# Mutating a minibinder against beta-microseminoprotein

Target, beta-microseminoprotein: MKTLLGSLLVLATFMSSCSAHCYLMPTESSESYPPVCKDVDGTIYPVNSTWKTQYCEDCSCSDSGIECCNIASVPIDYDEKKCHAIFHPENCTYHVVDRKDPGKACAVTTWML

Starting binder: MSAKEEFLELIKKMKRKYKDDYNREQLDELERIVRETIDEEEGRELLEAAKKAKLNLGFMRRMLDVLKEIEKRKQ

Folding the sequences together gives this model.
């Protein structure tokens, strides 16, 4: 019998998604009718449904399983000495602001999903 | 190098890329649980998962929540 960790992670790692910021958790061999996806917290989703997660992901259920894509672009290149990044989990956004004046935005050269 | 050590090296790579306080704190907690609670067999599973997910940040956050649950059960 696989551990909880092993079952989750093996299923999630069995494929790479078509996008670099997405991953697929393949369907376990379940033959329930109508077909559903079960997320790792136990929540059941019908095929073709979509939802957002606490991890700032847009997820969808299909016959292939659950595909999740990151929706929060991360600032990669900015002046770290004068600026810092603040994460706002309520809307899944980063703001890069001046350390001495948080009301001033800083330029960000590169963002990455 | 053991699987746990290799996994921890991948997390170090992520910490060089994601420098904000929020992701840094999440990645530090992930490292802590792996060092303190995860055995070598579990470490091999984590390493394989992280590689197949290409170190996807959302997936690693999901992994952290699973590891927090494992830590609670082992205490």
């Amino acid at each position: 019998m696989k551990t909880l960790l092993g079952s989750l992670l093996v299923l999630a790692t069995f494929m790479s998604s078509c996008s670099a910021h997405c991953y697929l958790m393949p369907t376990e061999s379940s033959e329930s009718y109508p077909p559903v996806c079960k997320d790792v917290d136990g929540t059941i989703y019908p095929v073709n449904s979509t939802w957002k997660t606490q991890y700032c992901e847009d997820c969808s259920c299909s016959d292939s399983g659950i595909e999740c894509c990151n929706i929060a672009s991360v600032p990669i290149d900015y002046d770290e000495k004068k600026c810092h990044a603040i994460f706002h989990p309520e809307n899944c956004t980063y703001h890069v602001v001046d350390r001495k004046d948080p009301g001033k935005a800083c330029a960000v050269t590169t963002w990455m999903l | 190098m053991s699987a746990k050590e290799e996994f921890l090296e991948l997390i170090k790579k992520m910490k060089r890329k994601y420098k904000d306080d929020y992701n840094r704190e999440q990645l530090d907690e992930l490292e802590r649980i792996v060092r303190e609670t995860i055995d070598e067999e579990e470490g091999r599973e984590l390493l394989e998962a992280a590689k197949k997910a290409k170190l996807n940040l959302g997936f690693m956050r999901r992994m952290l929540d699973v590891l927090k649950e494992i830590e609670k059960r082992k205490q």

Every structure and effect described here is a computer prediction, with no laboratory measurement behind it.

## K12E + K17R + V66I

Problem: Is predicted binding worse or better with the binder mutations K12E + K17R + V66I?

Solution: Better, so this mutant becomes the reference, the best design so far. In helix 1, position 12 stays off the target, and R17 trades packing on target M112 for a brush with V74. In helix 4, I66 loses valine's contact with target L8. The benefit may be indirect: binder D20 gains packing on target I86 and F87 and a hydrogen bond to Y94. No single mutation can be credited.

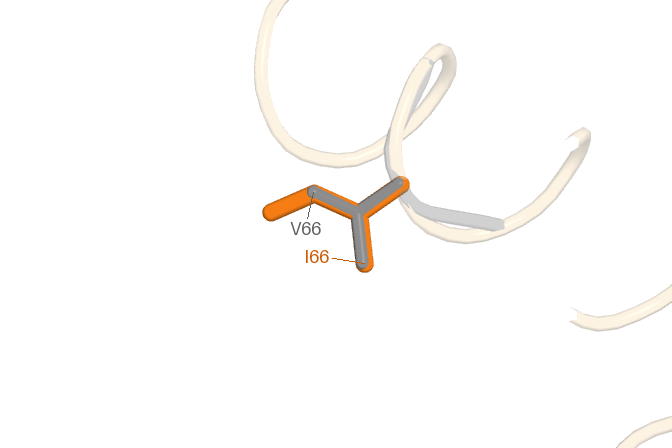
V66I, with the old binder overlaid on the new pose: old side chain gray, new orange, and target residues blue when near enough to draw (none here). In every panel, a dashed line is a polar contact in that particular model; some don't hold up in repeat predictions, and the text doesn't count them.

## Y18F + R62L

Problem: True or false: Y18F + R62L is predicted to cost the binder some binding.

Solution: True, a great deal. Loop residue F18 keeps its contact with target V74 and adds I76 and M112. On helix 4, R62 forms salt bridges with target D39 and E57, hydrogen-bonds to Y23 and rests against Y55. Leucine merely lies against target Y23 and M25 in a shifted pose. The lost charge pairing probably outweighs the new nonpolar contacts.

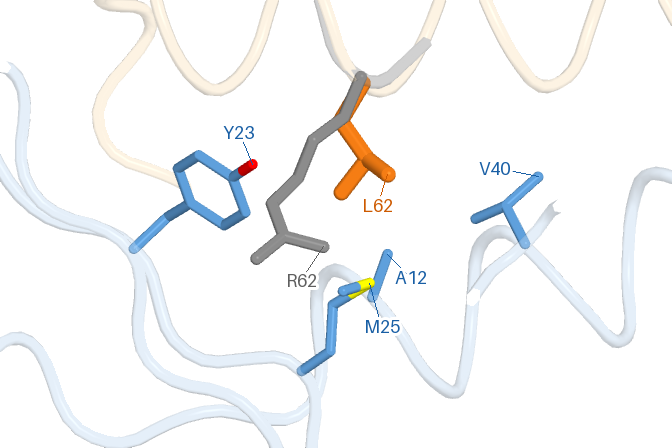
R62L near target A12, Y23, M25 and V40, with the old binder overlaid.

## A53G + R62L

Problem: Rate the predicted effect of A53G + R62L on binding.

Solution: Harmful, most likely. G53 loses alanine's slight contact with target Y23, and glycine may loosen helix 3. L62 again exchanges the salt bridges for target Y23 and M25, and the binder moves. The repeated loss suggests that this acidic patch needs a positive partner.

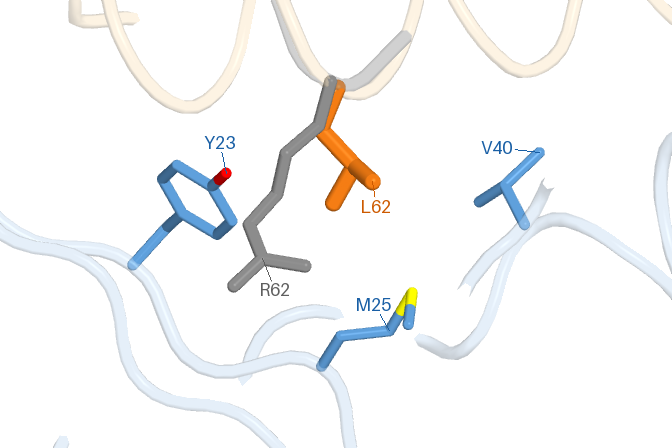
R62L near target Y23, M25 and V40, with the old binder overlaid.

## N56V + G58R + D65I

Problem: Is N56V + G58R + D65I predicted to bind better than, worse than or the same as the reference?

Solution: Much worse. In the loop before helix 4, V56 loses asparagine's hydrogen bond to the target H21 backbone and its packing on Y23. On helix 4, I65 still meets target Y55 but cannot hydrogen-bond to it. R58, far larger than glycine, bonds to the backbone of target M15, A20 and C22 in an altered pose, apparently without making up the loss.

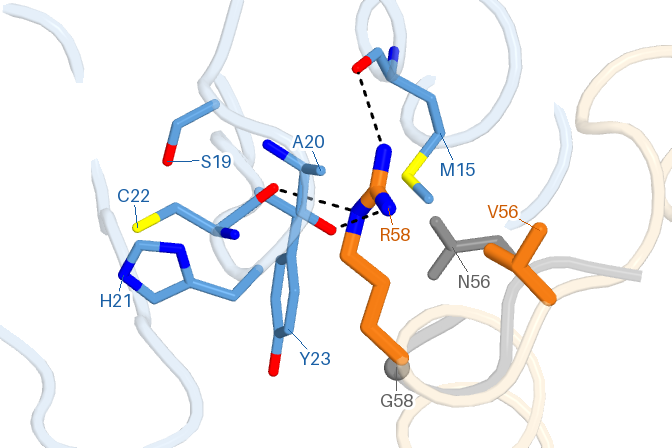
G58R and N56V near target M15, A20, H21, C22 and Y23, with the old binder overlaid.

## K19R + N23R + K52R

Problem: True or false: relative to the reference, K19R + N23R + K52R favors predicted binding.

Solution: False; it strongly disfavors it. Loop residue R19 preserves the salt bridge to target E80, and R52 on helix 3 moves from target V10 to A12 and T13. On helix 2, R23 loses asparagine's hydrogen bond to target Y94. Arginine may be too long there, which could explain why the binder is displaced.

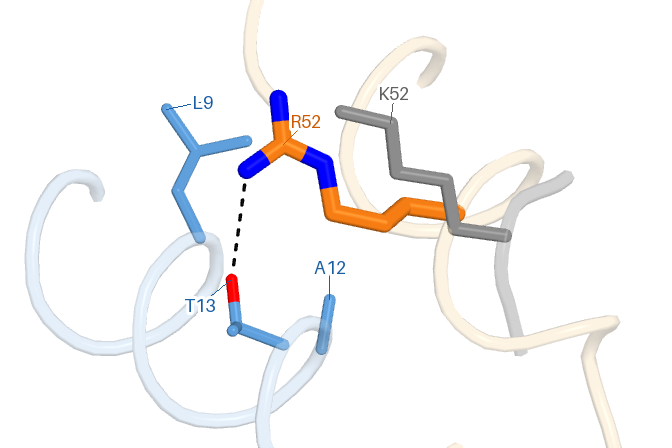
K52R near target L9, A12 and T13, with the old binder overlaid.

## Y18W + E48L + R61Y

Problem: Is modelled binding worse or better with Y18W + E48L + R61Y?

Solution: Far worse. W18 retains the contact with target V74, and L48 on helix 3 newly reaches target L11. On helix 4, Y61 stays against target Y55 but lacks arginine's hydrogen bond to the Q54 backbone. That bond or the charge may matter, though these modest changes hardly explain so large a drop.

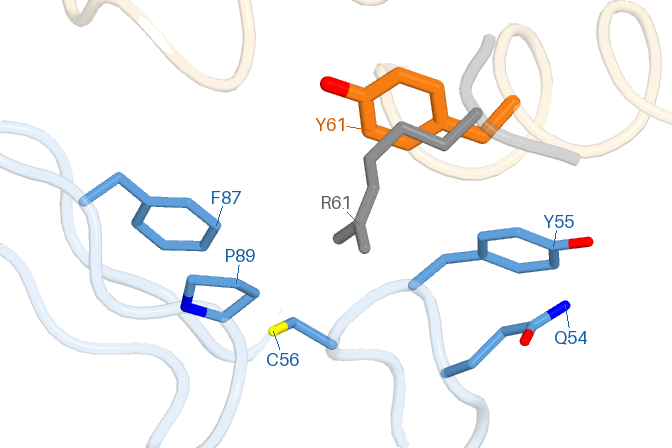
R61Y among target Q54, Y55, C56, F87 and P89.

## N23T + N56W

Problem: True or false: N23T + N56W is expected to weaken binding.

Solution: True, severely. T23 keeps the hydrogen bond to target Y94. W56 leans on target A20, giving up the H21 backbone bond and Y23 packing. Position 56 is the likelier culprit, since a bulky ring poorly mimics a small amide, although binder D20 and Y22 also lose packing.

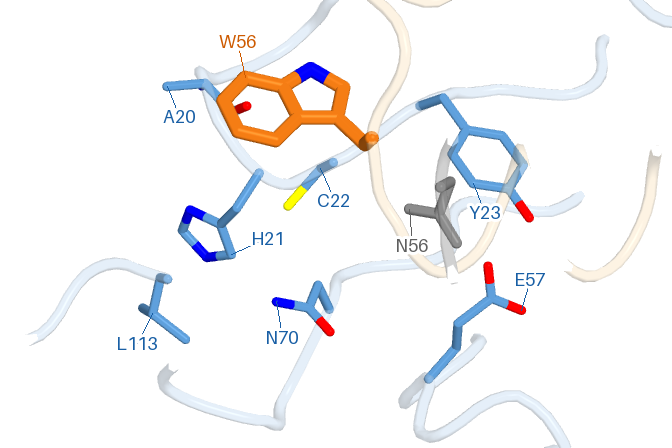
N56W among target A20, H21, C22, Y23, E57 and N70.

## N56S + R62L

Problem: Rate N56S + R62L for its effect on computed binding.

Solution: Very harmful, most likely. Serine is polar but perhaps too short to replace N56, and only grazes target M15. L62 settles against target L8, L11 and M25, leaving the acidic patch. As the pose changes, binder K19 also loses its salt bridge to target E80.

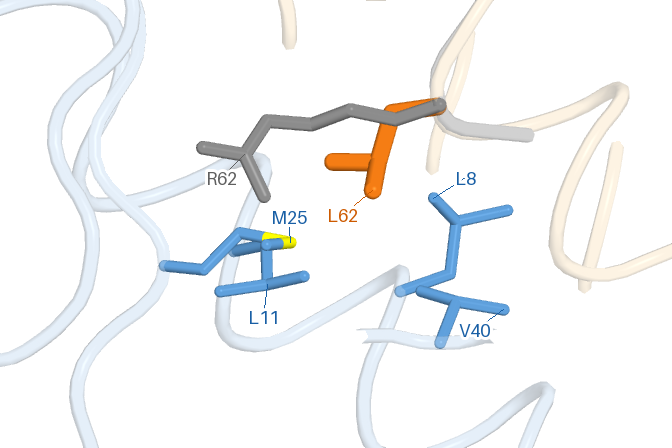
R62L near target L8, L11, M25 and V40, with the old binder overlaid.

## N23L + R62M

Problem: Compared with the reference, is predicted binding of N23L + R62M better, worse or the same?

Solution: Much worse. The mutant cannot be placed reliably on the target, so its contacts are unknown. Leucine cannot supply N23's hydrogen bond to target Y94, nor methionine R62's salt bridges, so the binder plausibly loses anchors on both helices 2 and 4.

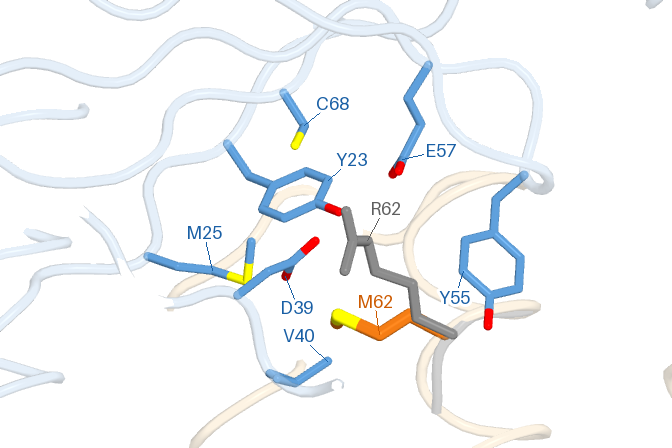
R62M laid onto the reference pose, near target Y23, D39, Y55 and E57.

## D20Y + R61M

Problem: True or false: D20Y + R61M improves on the reference's predicted binding.

Solution: False; it falls far short, and no trustworthy pose emerges. In the reference, loop residue D20 nestles against target I86, F87 and Y94 and hydrogen-bonds to the last. Tyrosine may be too large there, while methionine cannot reproduce R61's bond to the target backbone.

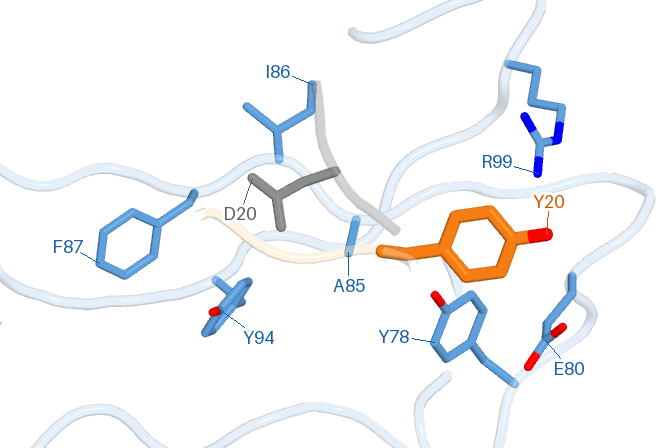
D20Y among target Y78, E80, A85, I86, F87 and Y94.

## Y18F + E45K + A53R

Problem: Is predicted binding worse or better with Y18F + E45K + A53R?

Solution: Worse. F18 again spreads across target V74, I76 and M112. On helix 3, K45 loses a faint contact with target T3, and R53 hydrogen-bonds to the target L24 backbone. The binder shifts, and its D20 loses target I86, F87 and the bond to Y94, which may cost more than the new contacts return.

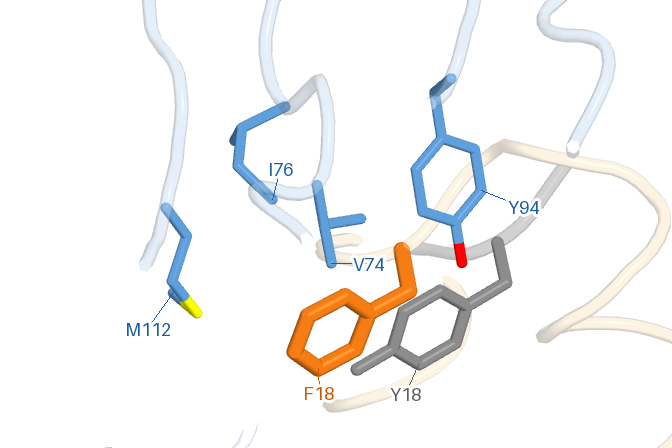
Y18F beside target V74, I76, Y94 and M112.

## Y18V + K54Y + G58K

Problem: True or false: Y18V + K54Y + G58K costs the binder some modelled binding.

Solution: True; the loss is large and the pose uncertain. Valine removes the ring that meets target V74, while loop residue K54 has no stable partner to lose. G58 lies close to target Y55 and E57, where lysine may crowd the interface. Their separate effects are unresolved.

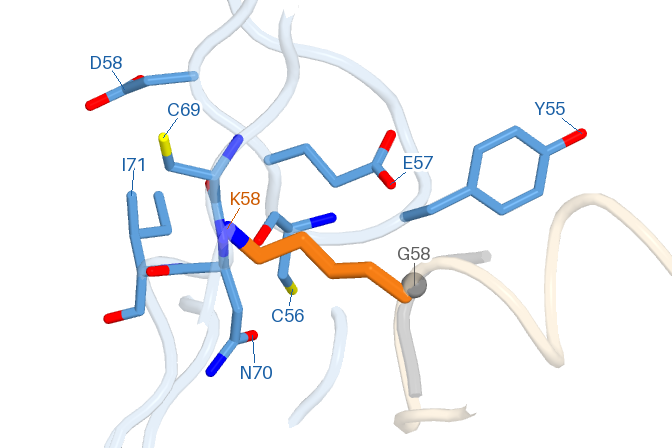
G58K laid onto the reference pose, near target Y55, C56, E57 and N70.

## N56F + E71K

Problem: Rate the expected effect of N56F + E71K on binding.

Solution: Very harmful, most likely. Position 71 on helix 4 is off the interface before and after, so suspicion falls on F56. It lies against target M15 and Y23 but cannot hydrogen-bond to the H21 backbone, and the binder is repositioned. Packing alone seems insufficient here.

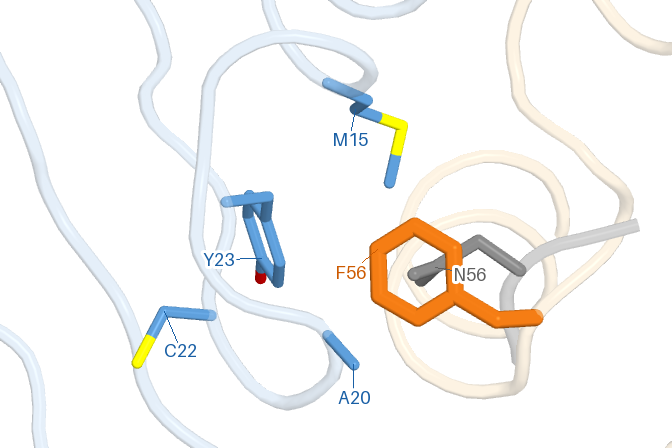
N56F near target M15, A20, C22 and Y23, with the old binder overlaid.

## E42R + L57I

Problem: Is E42R + L57I predicted to bind better than, worse than or the same as the reference?

Solution: Better, and it becomes the new reference. Position 42 on helix 3 remains without a stable partner, and I57 on helix 4 just reaches target N70. The pose adjusts so that binder D20 meets target A85, binder A53 rests on target Y23, and binder K54 hydrogen-bonds to the target C18 backbone, although bonds from D20 to target Y94 and from R61 to target Q54 disappear. The gain looks indirect and cannot be assigned to either mutation.

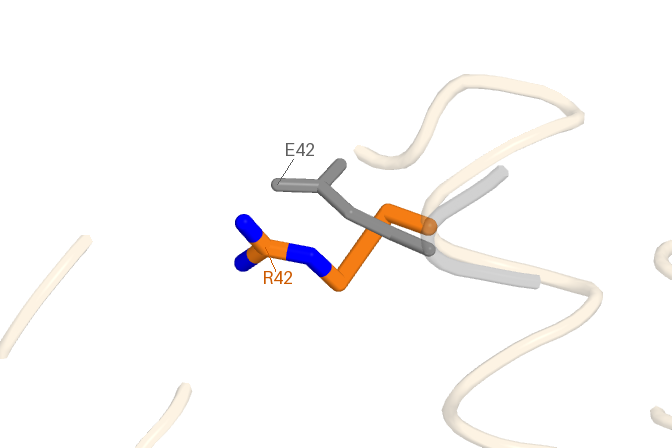
E42R, with no target residue near enough to draw.

## R17K + R62M + I66P

Problem: True or false: relative to the reference, R17K + R62M + I66P favors computed binding.

Solution: False; it strongly disfavors it. K17 settles on target I76. M62 touches target V40 and Y55 but forfeits the salt bridges to D39 and E57. P66 loses the contact isoleucine now makes with target V40, and proline may also distort helix 4.

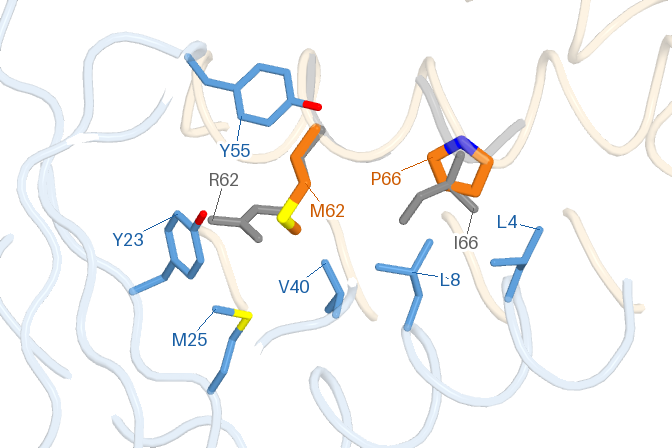
R62M and I66P near target L8, Y23, M25, V40 and Y55, with the old binder overlaid.

## R17V + Y22V + N23V

Problem: Is expected binding worse or better with R17V + Y22V + N23V?

Solution: Far worse, with no dependable placement on the target. In the reference, R17 only skims the surface, but on helix 2, Y22 lies against target F87 and P89 and N23 bonds to target Y94. Valine offers neither a ring nor a polar group, and its branching may destabilize the helices.

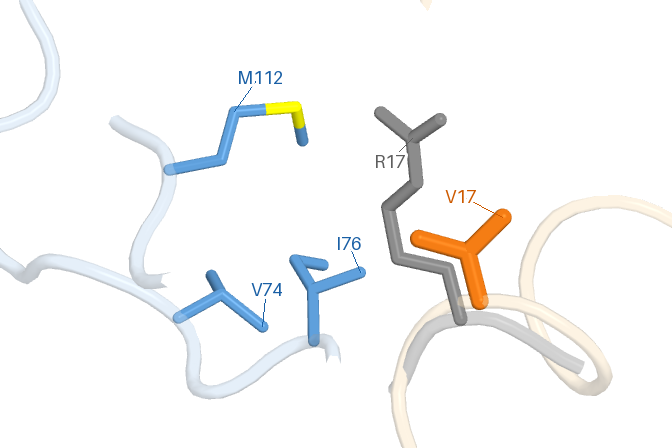
R17V laid onto the reference pose, near target V74, I76 and M112.

## R62L + D65A

Problem: True or false: R62L + D65A is predicted to reduce binding.

Solution: True, sharply. L62 swaps the salt bridges for contact with target L11 and Y23. A65 loses both the hydrogen bond and the packing with target Y55, scarcely reaching V40. The binder slides, probably because helix 4 has lost polar contacts that orient it.

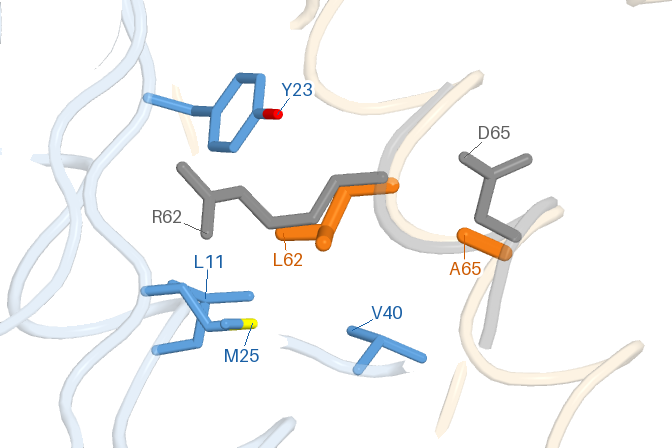
R62L and D65A near target L11, Y23, M25 and V40, with the old binder overlaid.

## D20L + F59L

Problem: Rate D20L + F59L for its effect on predicted binding.

Solution: Very harmful, most likely. The complex is too uncertain to read new contacts from. In the reference, D20 fits against target A85, I86, F87 and Y94, and F59 on helix 4 meets target Y23. Leucine removes the charge of one and the aromatic ring of the other; either could matter.

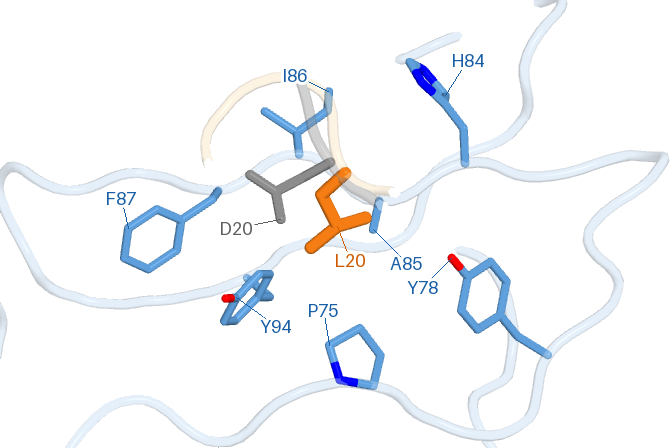
D20L laid onto the reference pose, near target Y78, A85, I86, F87 and Y94.

## N23A + D65L

Problem: Compared with the reference, is modelled binding of N23A + D65L better, worse or the same?

Solution: Much worse. A23 no longer reaches target Y94, and L65 lies against target V40 and Y55 without aspartate's hydrogen bond. In the changed pose, binder D20 and R61 bond to target Y94 instead, but this apparently cannot offset the lost bonds and the lost packing on target I86, F87 and P89.

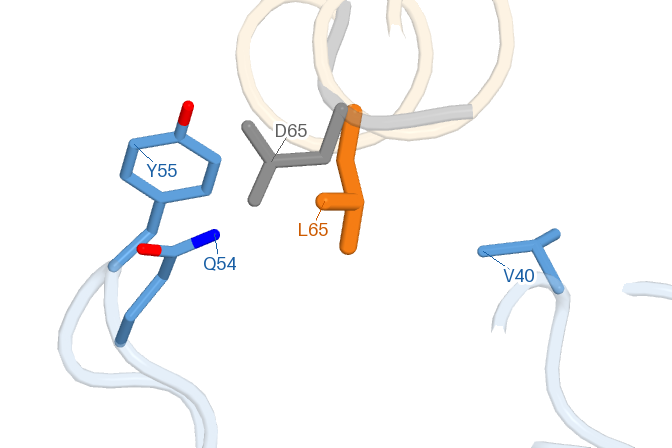
D65L near target V40, Q54 and Y55, with the old binder overlaid.

## K12E + K17R + E42R + L57I + V66I

The best design overall carries these mutations and is predicted to bind far better than the starting binder.

Its sequence: MSAKEEFLELIEKMKRRYKDDYNREQLDELERIVRETIDEERGRELLEAAKKAKLNIGFMRRMLDILKEIEKRKQ

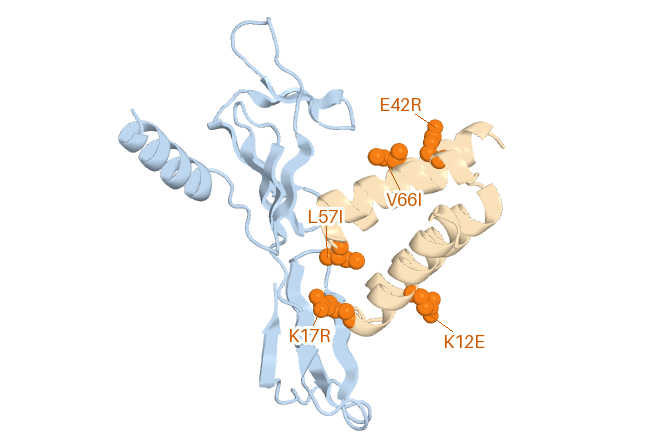
The final complex, with the target pale blue, the binder pale orange and side chains that differ from the start as orange spheres.

## What this target wants from a binder

On binder helix 4, the predictions favor arginine at 62, paired with target D39 and E57; every mutant with leucine or methionine there fares worse. They also favor R61 and D65 for packing and hydrogen bonding at target Y55, aromatic F59 against target Y23, nonpolar I66 against target V40, and glycine at 58. Just before that helix, small A53 meets target Y23, while K54 and N56 hydrogen-bond to the target backbone between C18 and C22.

Elsewhere they favor Y18 on target V74, a positive residue at 19 for target E80, compact D20 beside target A85 to F87, aromatic Y22 on target F87 and P89, and a short hydrogen-bonding side chain at 23 for target Y94.

Because the mutations come in groups, each preference is an inference. Together, the predictions argue against trading polar anchors for hydrophobic packing, adding bulk at binder positions 20, 56 or 58, or putting proline in helix 4. They favor keeping the anchors and making modest changes around the edge of the interface.